Nanobody mutations against an SRPBCC domain-containing protein

A leucine in a hydrophobic loop marks the site on the target, an SRPBCC domain-containing protein from Chloroflexota, possibly represented here by a single domain. All structures and outcomes below come from computation, and no affinity has been measured.

Target sequence: MLREGASMKELRTEIEIQATPDKVWQVLTSLDKYPEWNPFIHHAVGKAKVGEKVDITFKSGSKEMTLHCTVVKVEPNKELRWKYHIALPILFSGEHSFIIEQVEGNKIRFIDREIFNGLLVSSQARDIDTNSKQGFEAMDKALKIQAELN

Starting nanobody: QVQLVESGGGLVQAGGSLRLSCAASGRTFSITVMAWFRQAPGKEREFVAAVYGDDRIFYADSVKGRFTISRDNAKNTVFLQMNSLKPEDTAVYYCAAGVLYYSGGSYTFEDYWGQGTQVTVSS

Computed backbone of the complex, before any changes:
């Protein structure tokens, strides 16, 4: 439940990937390789382990922004989740989930989902629905290409 | 780097008033928001009030109308005027600052916290 006065917003994108869960997971969790393929998250520095810090550098308009994330869930071949806040915890926070659902033996549904919370979320709603959504979709498509390579 | 020092806590009877102060030092030009949080024994830390550099102000509903956040003209000190205090306002009050700076080719947010000041409201 949000604290009174705070807003919650969800951004969710999906894409089908013709690859095994293992292959998608390997690409997703090889954080040091993100600069090679990821058009949205240009750098990810840290370890994909619960409780570990990951610094995420991404493009926001013409600027690069770095977020200090904490990994909160690692379920091999199924889900990677991290969280962060901006300015102060109550003002703007995000919890980003990368979810792999197997559809068939060589086909998965990738779900790219973030829950935003905080007093400033409603003022950022347009940016979330445009710039953030475009970034998510760009990453999803690039992950698909990368994971479908032989 | 930003350092925050709270002062003004103490013991007061219900219905009374206290004024908390938080002095910021260090790289204070990077501060974008200053806020008060509190933590009562056995409870999680909760938001009380915040003021942005552009003077937007937010209050938790539990203190709205009783507490007033303000800052001095130099914007390095923030105050919390607490009126009509109740025993449930008893907590350690923490000052916090949100900072934005440019480092390593990107913009980064950091938050800094004071050590806290005890407020005890007796019935």
């Amino acid at each position: 439940m949000l604290r009174e006065g705070a807003s919650m917003k969800e951004l969710r994108t999906e894409i089908e990937i013709q690859a095994t869960p293992d292959k998608v997971w390997q690409v997703l969790t090889s954080l040091d390789k993100y600069p090679e393929w990821n058009p949205f998250i240009h750098h990810a520095v840290g370890k994909a382990k619960v409780g570990e810090k990951v610094d995420i550098t991404f493009k926001s308009g013409s600027k690069e922004m770095t977020l200090h994330c904490t990994v909160v869930k690692v379920e091999p071949n199924k889900e990677l989740r991290w969280k962060y806040h901006i300015a102060l915890p109550i003002l703007f926070s995000g919890e980003h989930s990368f979810i792999i659902e197997q559809v068939e033996g060589n086909k998965i549904r990738f779900i790219d989902r973030e829950i935003f919370n905080g007093l400033l979320v409603s003022s950022q709603a347009r940016d979330i629905d445009t710039n953030s959504k475009q970034g998510f979709e760009a990453m999803d498509k690039a992950l698909k290409i990368q994971a479908e390579l032989n | 780097q930003v350092q925050l020092v709270e002062s003004g806590g103490g013991l007061v009877q219900a219905g009374g008033s206290l004024r908390l102060s938080c002095a910021a030092s260090g790289r204070t030009f990077s501060i974008t928001v200053m806020a008060w949080f509190r933590q009562a024994p056995g409870k999680e830390r909760e938001f009380v009030a915040a003021v942005y550099g552009d003077d937007r102000i937010f209050y938790a509903d539990s203190v709205k109308g009783r507490f007033t956040i303000s800052r001095d003209n130099a914007k390095n000190t923030v105050f919390l005027q607490m009126n009509s205090l109740k025993p449930e306002d008893t907590a350690v009050y923490y000052c916090a600052a949100g900072v934005l700076y440019y480092s390593g080719g990107s913009y980064t947010f950091e938050d800094y916290w004071g050590q806290g000041t005890q407020v005890t409201v007796s019935s």

Numbering is sequential along each chain and follows no antibody scheme. The leucine is target L88, initially surrounded by binder V33, F37, A96 and D111. The binder's CDR3 also runs along a target strand, K63 to H68. Each candidate is made from the working design, the best one so far.

Carrying V33I in CDR1 and A96K in CDR3, the binder is predicted to hold the target far more weakly than the starting design does. Both original residues touch target L88, and V33 also meets target L91. The candidate has no reliable placement. Added bulk or a charge beside these leucines could be responsible, but the two mutations cannot be separated.

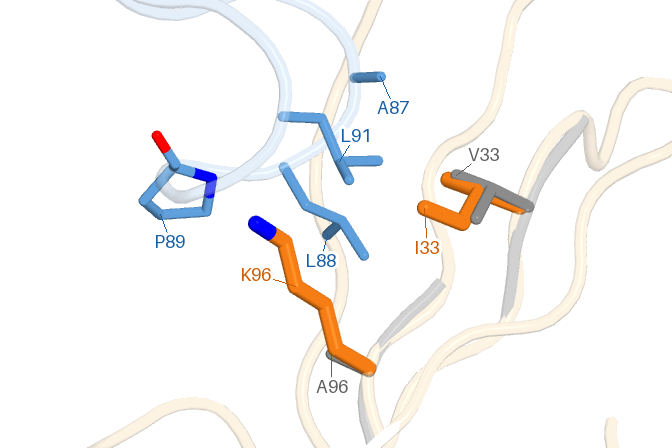
V33I and A96K laid onto the earlier pose near target A87, L88, P89 and L91, with old side chains gray, new ones orange and target residues blue. The close-ups each come from a single predicted structure, whose polar contacts are dashed; some don't hold up in repeat predictions, and the text doesn't count them.

Note on S106I with D111E, both in CDR3: predicted affinity falls sharply. Binder S106 hydrogen-bonds to target T66, and binder D111 to target H85; after mutation, the binding geometry is uncertain. Isoleucine has no hydroxyl and glutamate holds its carboxylate farther out, so either could upset a polar contact.

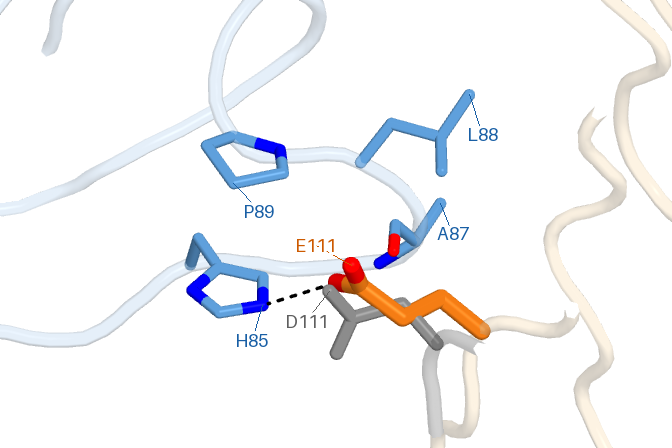
D111E beside target H85, A87, L88 and P89.

Taken together, F109V and D111A in CDR3 appear to disfavor binding in the model. The binder gives up a ring that rests against target M65 and I86, along with the carboxylate that bonds to target H85. No dependable pose remains, and either loss could account for the decline.

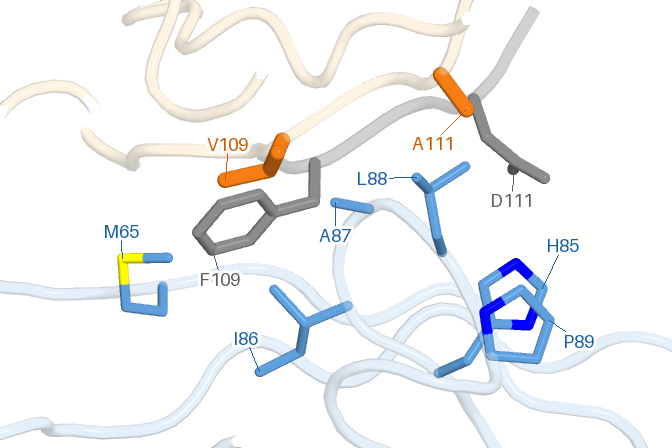
F109V and D111A with target M65 and H85 through P89.

With D111Q alone, the binder forms a far weaker predicted interaction than the working design, and its position on the target is unresolved. Glutamine can still hydrogen-bond, but it is longer than aspartate and neutral. The contact with target H85 probably depends on aspartate's reach, its charge or both.

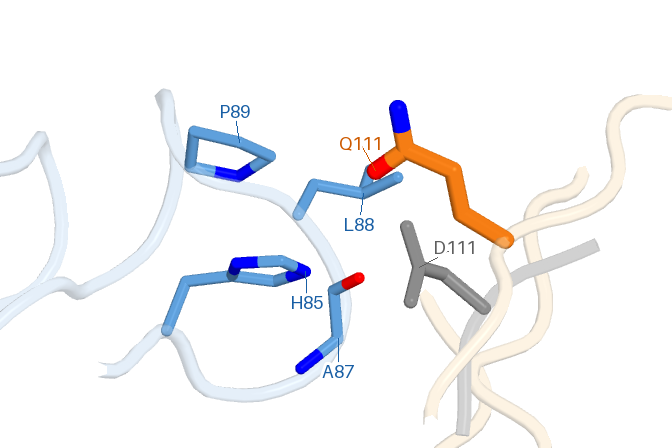
D111Q near target H85, A87, L88 and P89.

For D111Y, computed affinity drops steeply. A large phenol replaces the short acid lying against target H85 and L88, and no trustworthy complex emerges. The ring may be too bulky to offer a hydrogen bond from the same place.

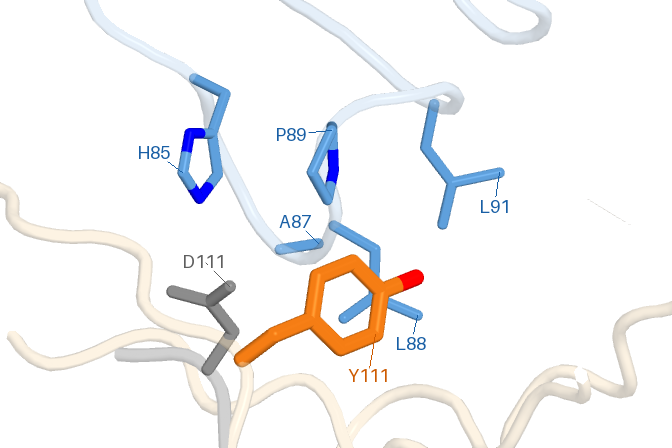
D111Y overlaid on the earlier pose, with target H85, A87, L88, P89 and L91.

Taken on its own, S106N appears to disfavor predicted binding. Asparagine keeps the hydrogen bond to target T66 and trades packing on target E64 for packing on target M65 and a bond to its backbone. However, the pose shifts, and binder F47, F58 and Y107 lose touch with target L119, L120 and M65, respectively. Those losses seem to outweigh the local gain.

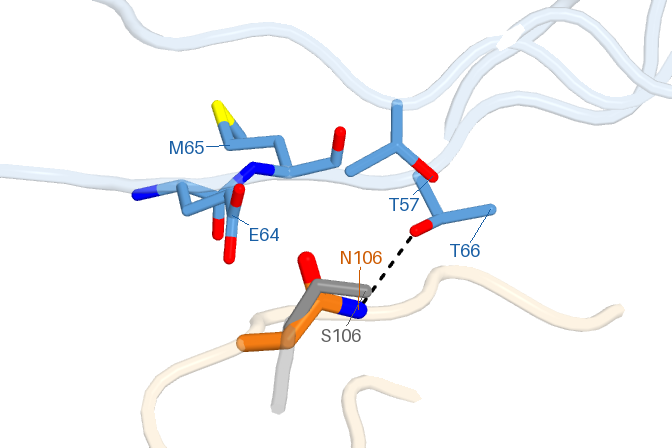
S106N among target T57, E64, M65 and T66.

Carrying L100R in CDR3, the binder forms a stronger modelled interaction, and this candidate becomes the working design. The leucine has no consistent target contact, while the arginine lies near target K63. Like charges should repel, so the contacts do not explain the gain.

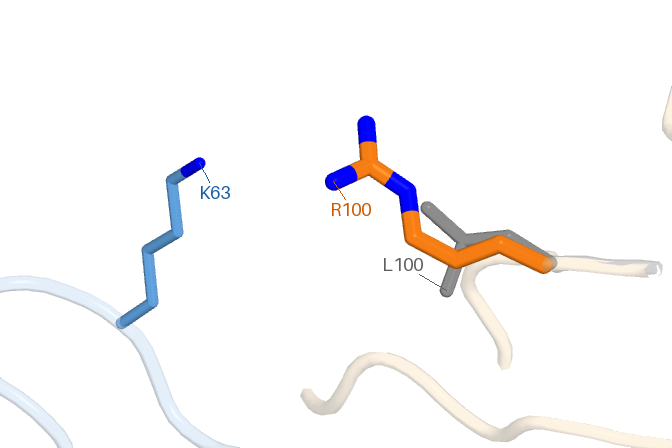
L100R and target K63.

Note on A96Y: it greatly weakens predicted affinity. The small methyl group of this CDR3 alanine sits against target L88, whereas the tyrosine candidate cannot be placed with confidence. A ring here probably takes up room that the target's leucine needs.

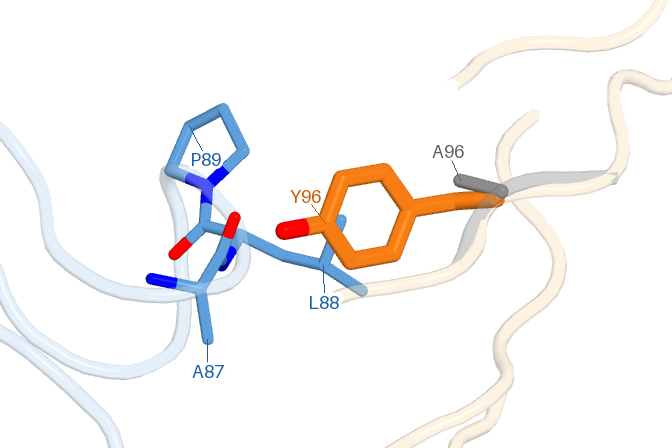
A96Y laid onto the earlier pose beside target A87, L88 and P89.

By itself, A96F is computed to disfavor binding strongly, again leaving no settled pose. Phenylalanine is nonpolar, so a chemical match to target L88 seems insufficient. Crowding would fit both aromatic candidates and the earlier one containing lysine.

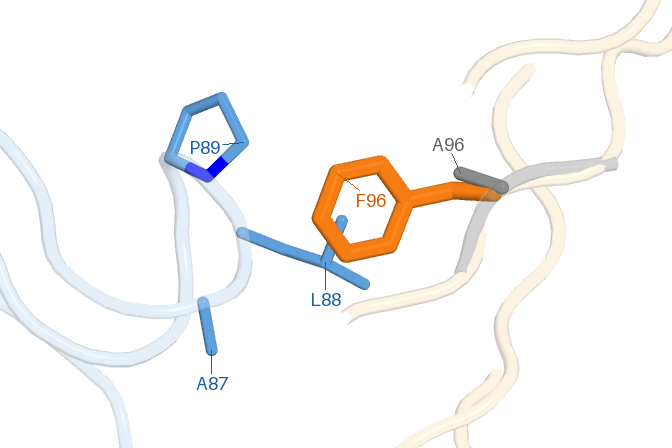
A96F superimposed on the earlier pose, with target A87, L88 and P89.

With T108R in CDR3, the predicted interaction is stronger than that of the working design, and the mutation is kept alongside L100R. Packing moves from target H68 to target T66 on the same strand. Arginine's long, flexible side chain may lie across this surface better than the short, branched threonine; no salt bridge is seen.

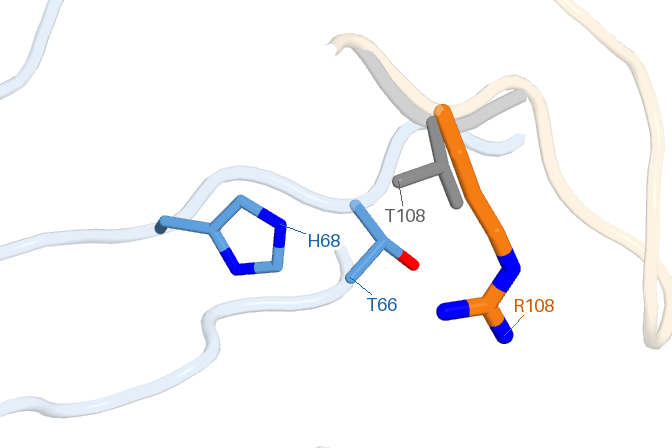
T108R with target T66 and H68.

As for Y52L in CDR2, it leaves expected affinity about as it is and is not adopted. Tyrosine and leucine both rest against target L120, on a helix. This suggests that nonpolar surface is enough for the contact, with no need for the ring or hydroxyl.

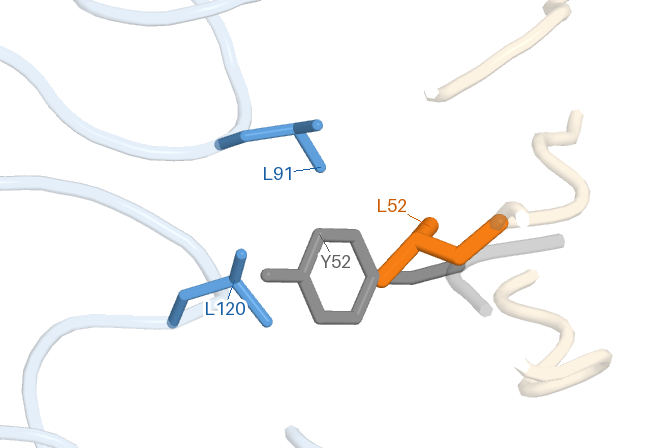
Y52L near target L91 and L120.

Taken alone, G105F in CDR3 appears binding-neutral in the prediction, so glycine stays. Either residue only grazes target E64. The added ring apparently finds no target surface to cover.

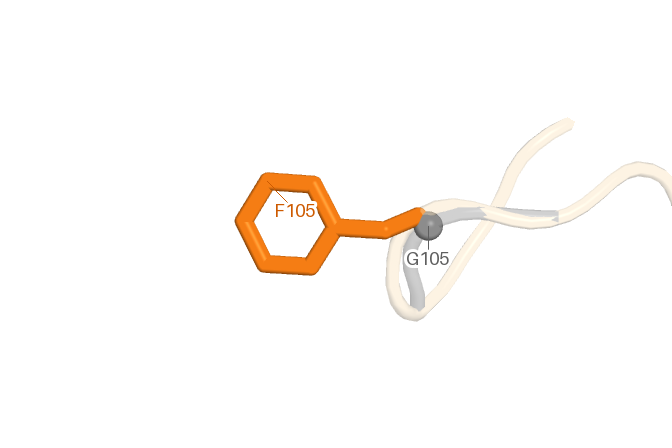
G105F, with no target residue near enough to be drawn.

Carrying T32I in CDR1 and D54P in CDR2, the binder is predicted to bind more strongly, and both mutations enter the working design. Threonine only brushes target A87, while isoleucine packs against it, plausibly extending the nonpolar cover of that loop. Binder position 54 has no lasting target contact in either form, though proline might stiffen CDR2. Binder Y107 loses contact with target M65. Neither mutation can be credited separately.

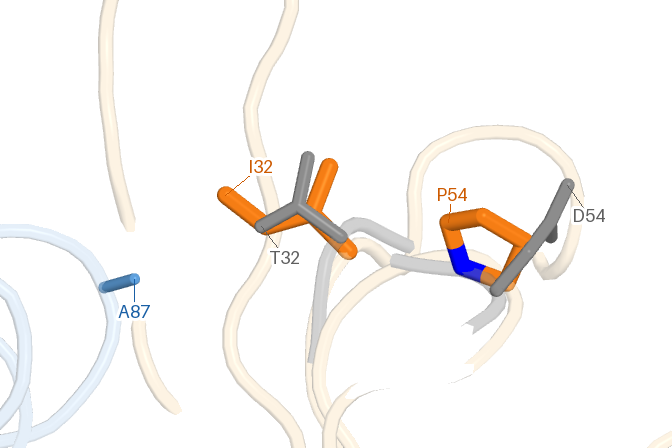
T32I and D54P, shown with target A87.

Note on Y59V in CDR2: modelled affinity is essentially unchanged, and the working design keeps tyrosine. Neither side chain engages the target consistently, which fits the lack of effect.

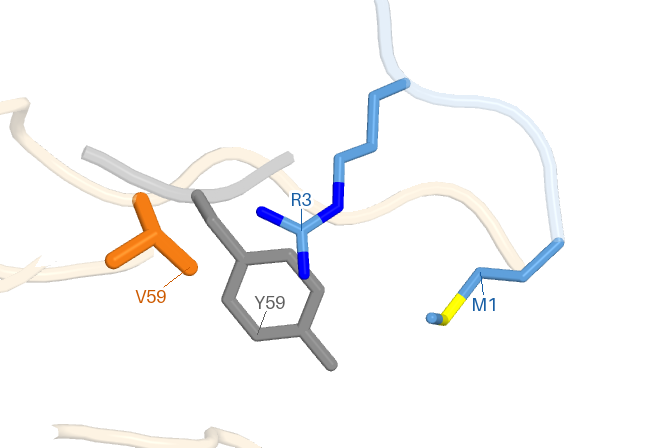
Y59V with target M1 and R3.

As a pair, S106L and D111R appear to disfavor predicted binding heavily. They replace the binder's hydrogen-bond partners for target T66 and H85, and the candidate has no credible docked position. Loss of the hydroxyl, reversal of the charge and extra bulk could each contribute.

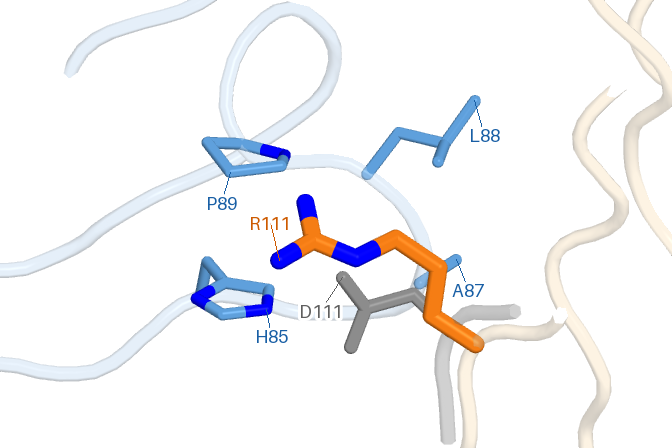
D111R alongside target H85, A87, L88 and P89.

Carrying D111L, the binder forms a far weaker computed interaction, with no well-defined pose. Leucine branches like aspartate but cannot make its hydrogen bond to target H85. Despite the hydrophobic target loop next door, a short acid seems to be needed, consistent with every substitution tried here.

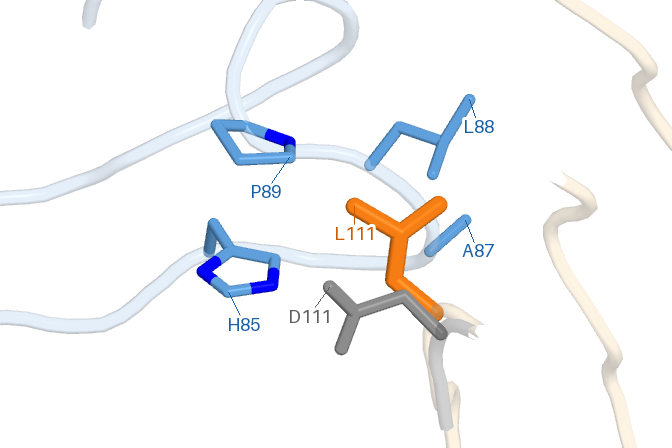
D111L laid onto the earlier pose near target H85, A87, L88 and P89.

For Y59E in CDR2 with Y107L in CDR3, predicted affinity stays about level, and neither is carried forward. Binder position 59 still lacks a steady partner. At binder position 107, packing moves from target K63 to M65, while the backbone hydrogen bonds to target E64 and T66 persist. That main-chain pairing probably explains the tolerance for a different side chain.

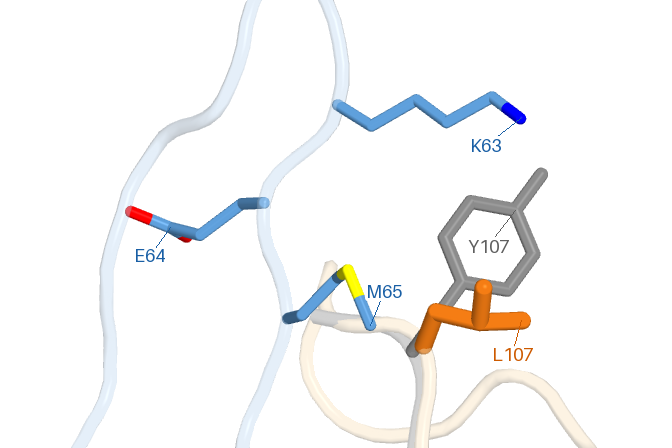
Y107L beside target K63, E64 and M65.

The best design overall carries T32I, D54P, L100R and T108R. It is predicted to bind far better than the starting nanobody, and its interface is modelled with confidence.

Final nanobody: QVQLVESGGGLVQAGGSLRLSCAASGRTFSIIVMAWFRQAPGKEREFVAAVYGPDRIFYADSVKGRFTISRDNAKNTVFLQMNSLKPEDTAVYYCAAGVRYYSGGSYRFEDYWGQGTQVTVSS

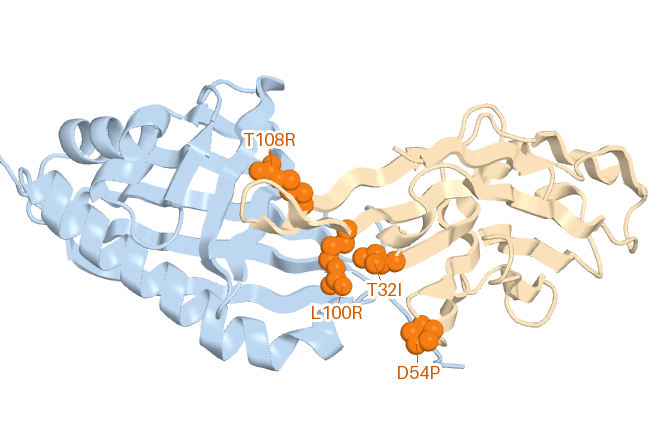
The whole final complex, with the target pale blue, the binder pale orange and side chains that differ from the start as orange spheres.

Around the target's hydrophobic loop, the predictions favor close nonpolar packing: binder I32 on target A87, binder V33 on target L88 and L91, binder F47 on target I90, and a small alanine at binder position 96 against target L88. Nearby, tyrosine or leucine at binder position 52 covers target L120, and binder F58 meets target E4 and L119.

Along the target's strands, they favor aspartate at binder position 111 for target H85, serine at 106 for target T66, and backbone pairing at 107, where tyrosine or leucine serves. Binder F109 spans target M65, L67 and I86, and binder E110 hydrogen-bonds to target H68, though neither is tested alone. Arginine is preferred at binder positions 100 and 108, the former for no evident reason. The changes to avoid, by these predictions, are bulk at binder position 96, a larger residue in place of S106 and any of the tested replacements for D111.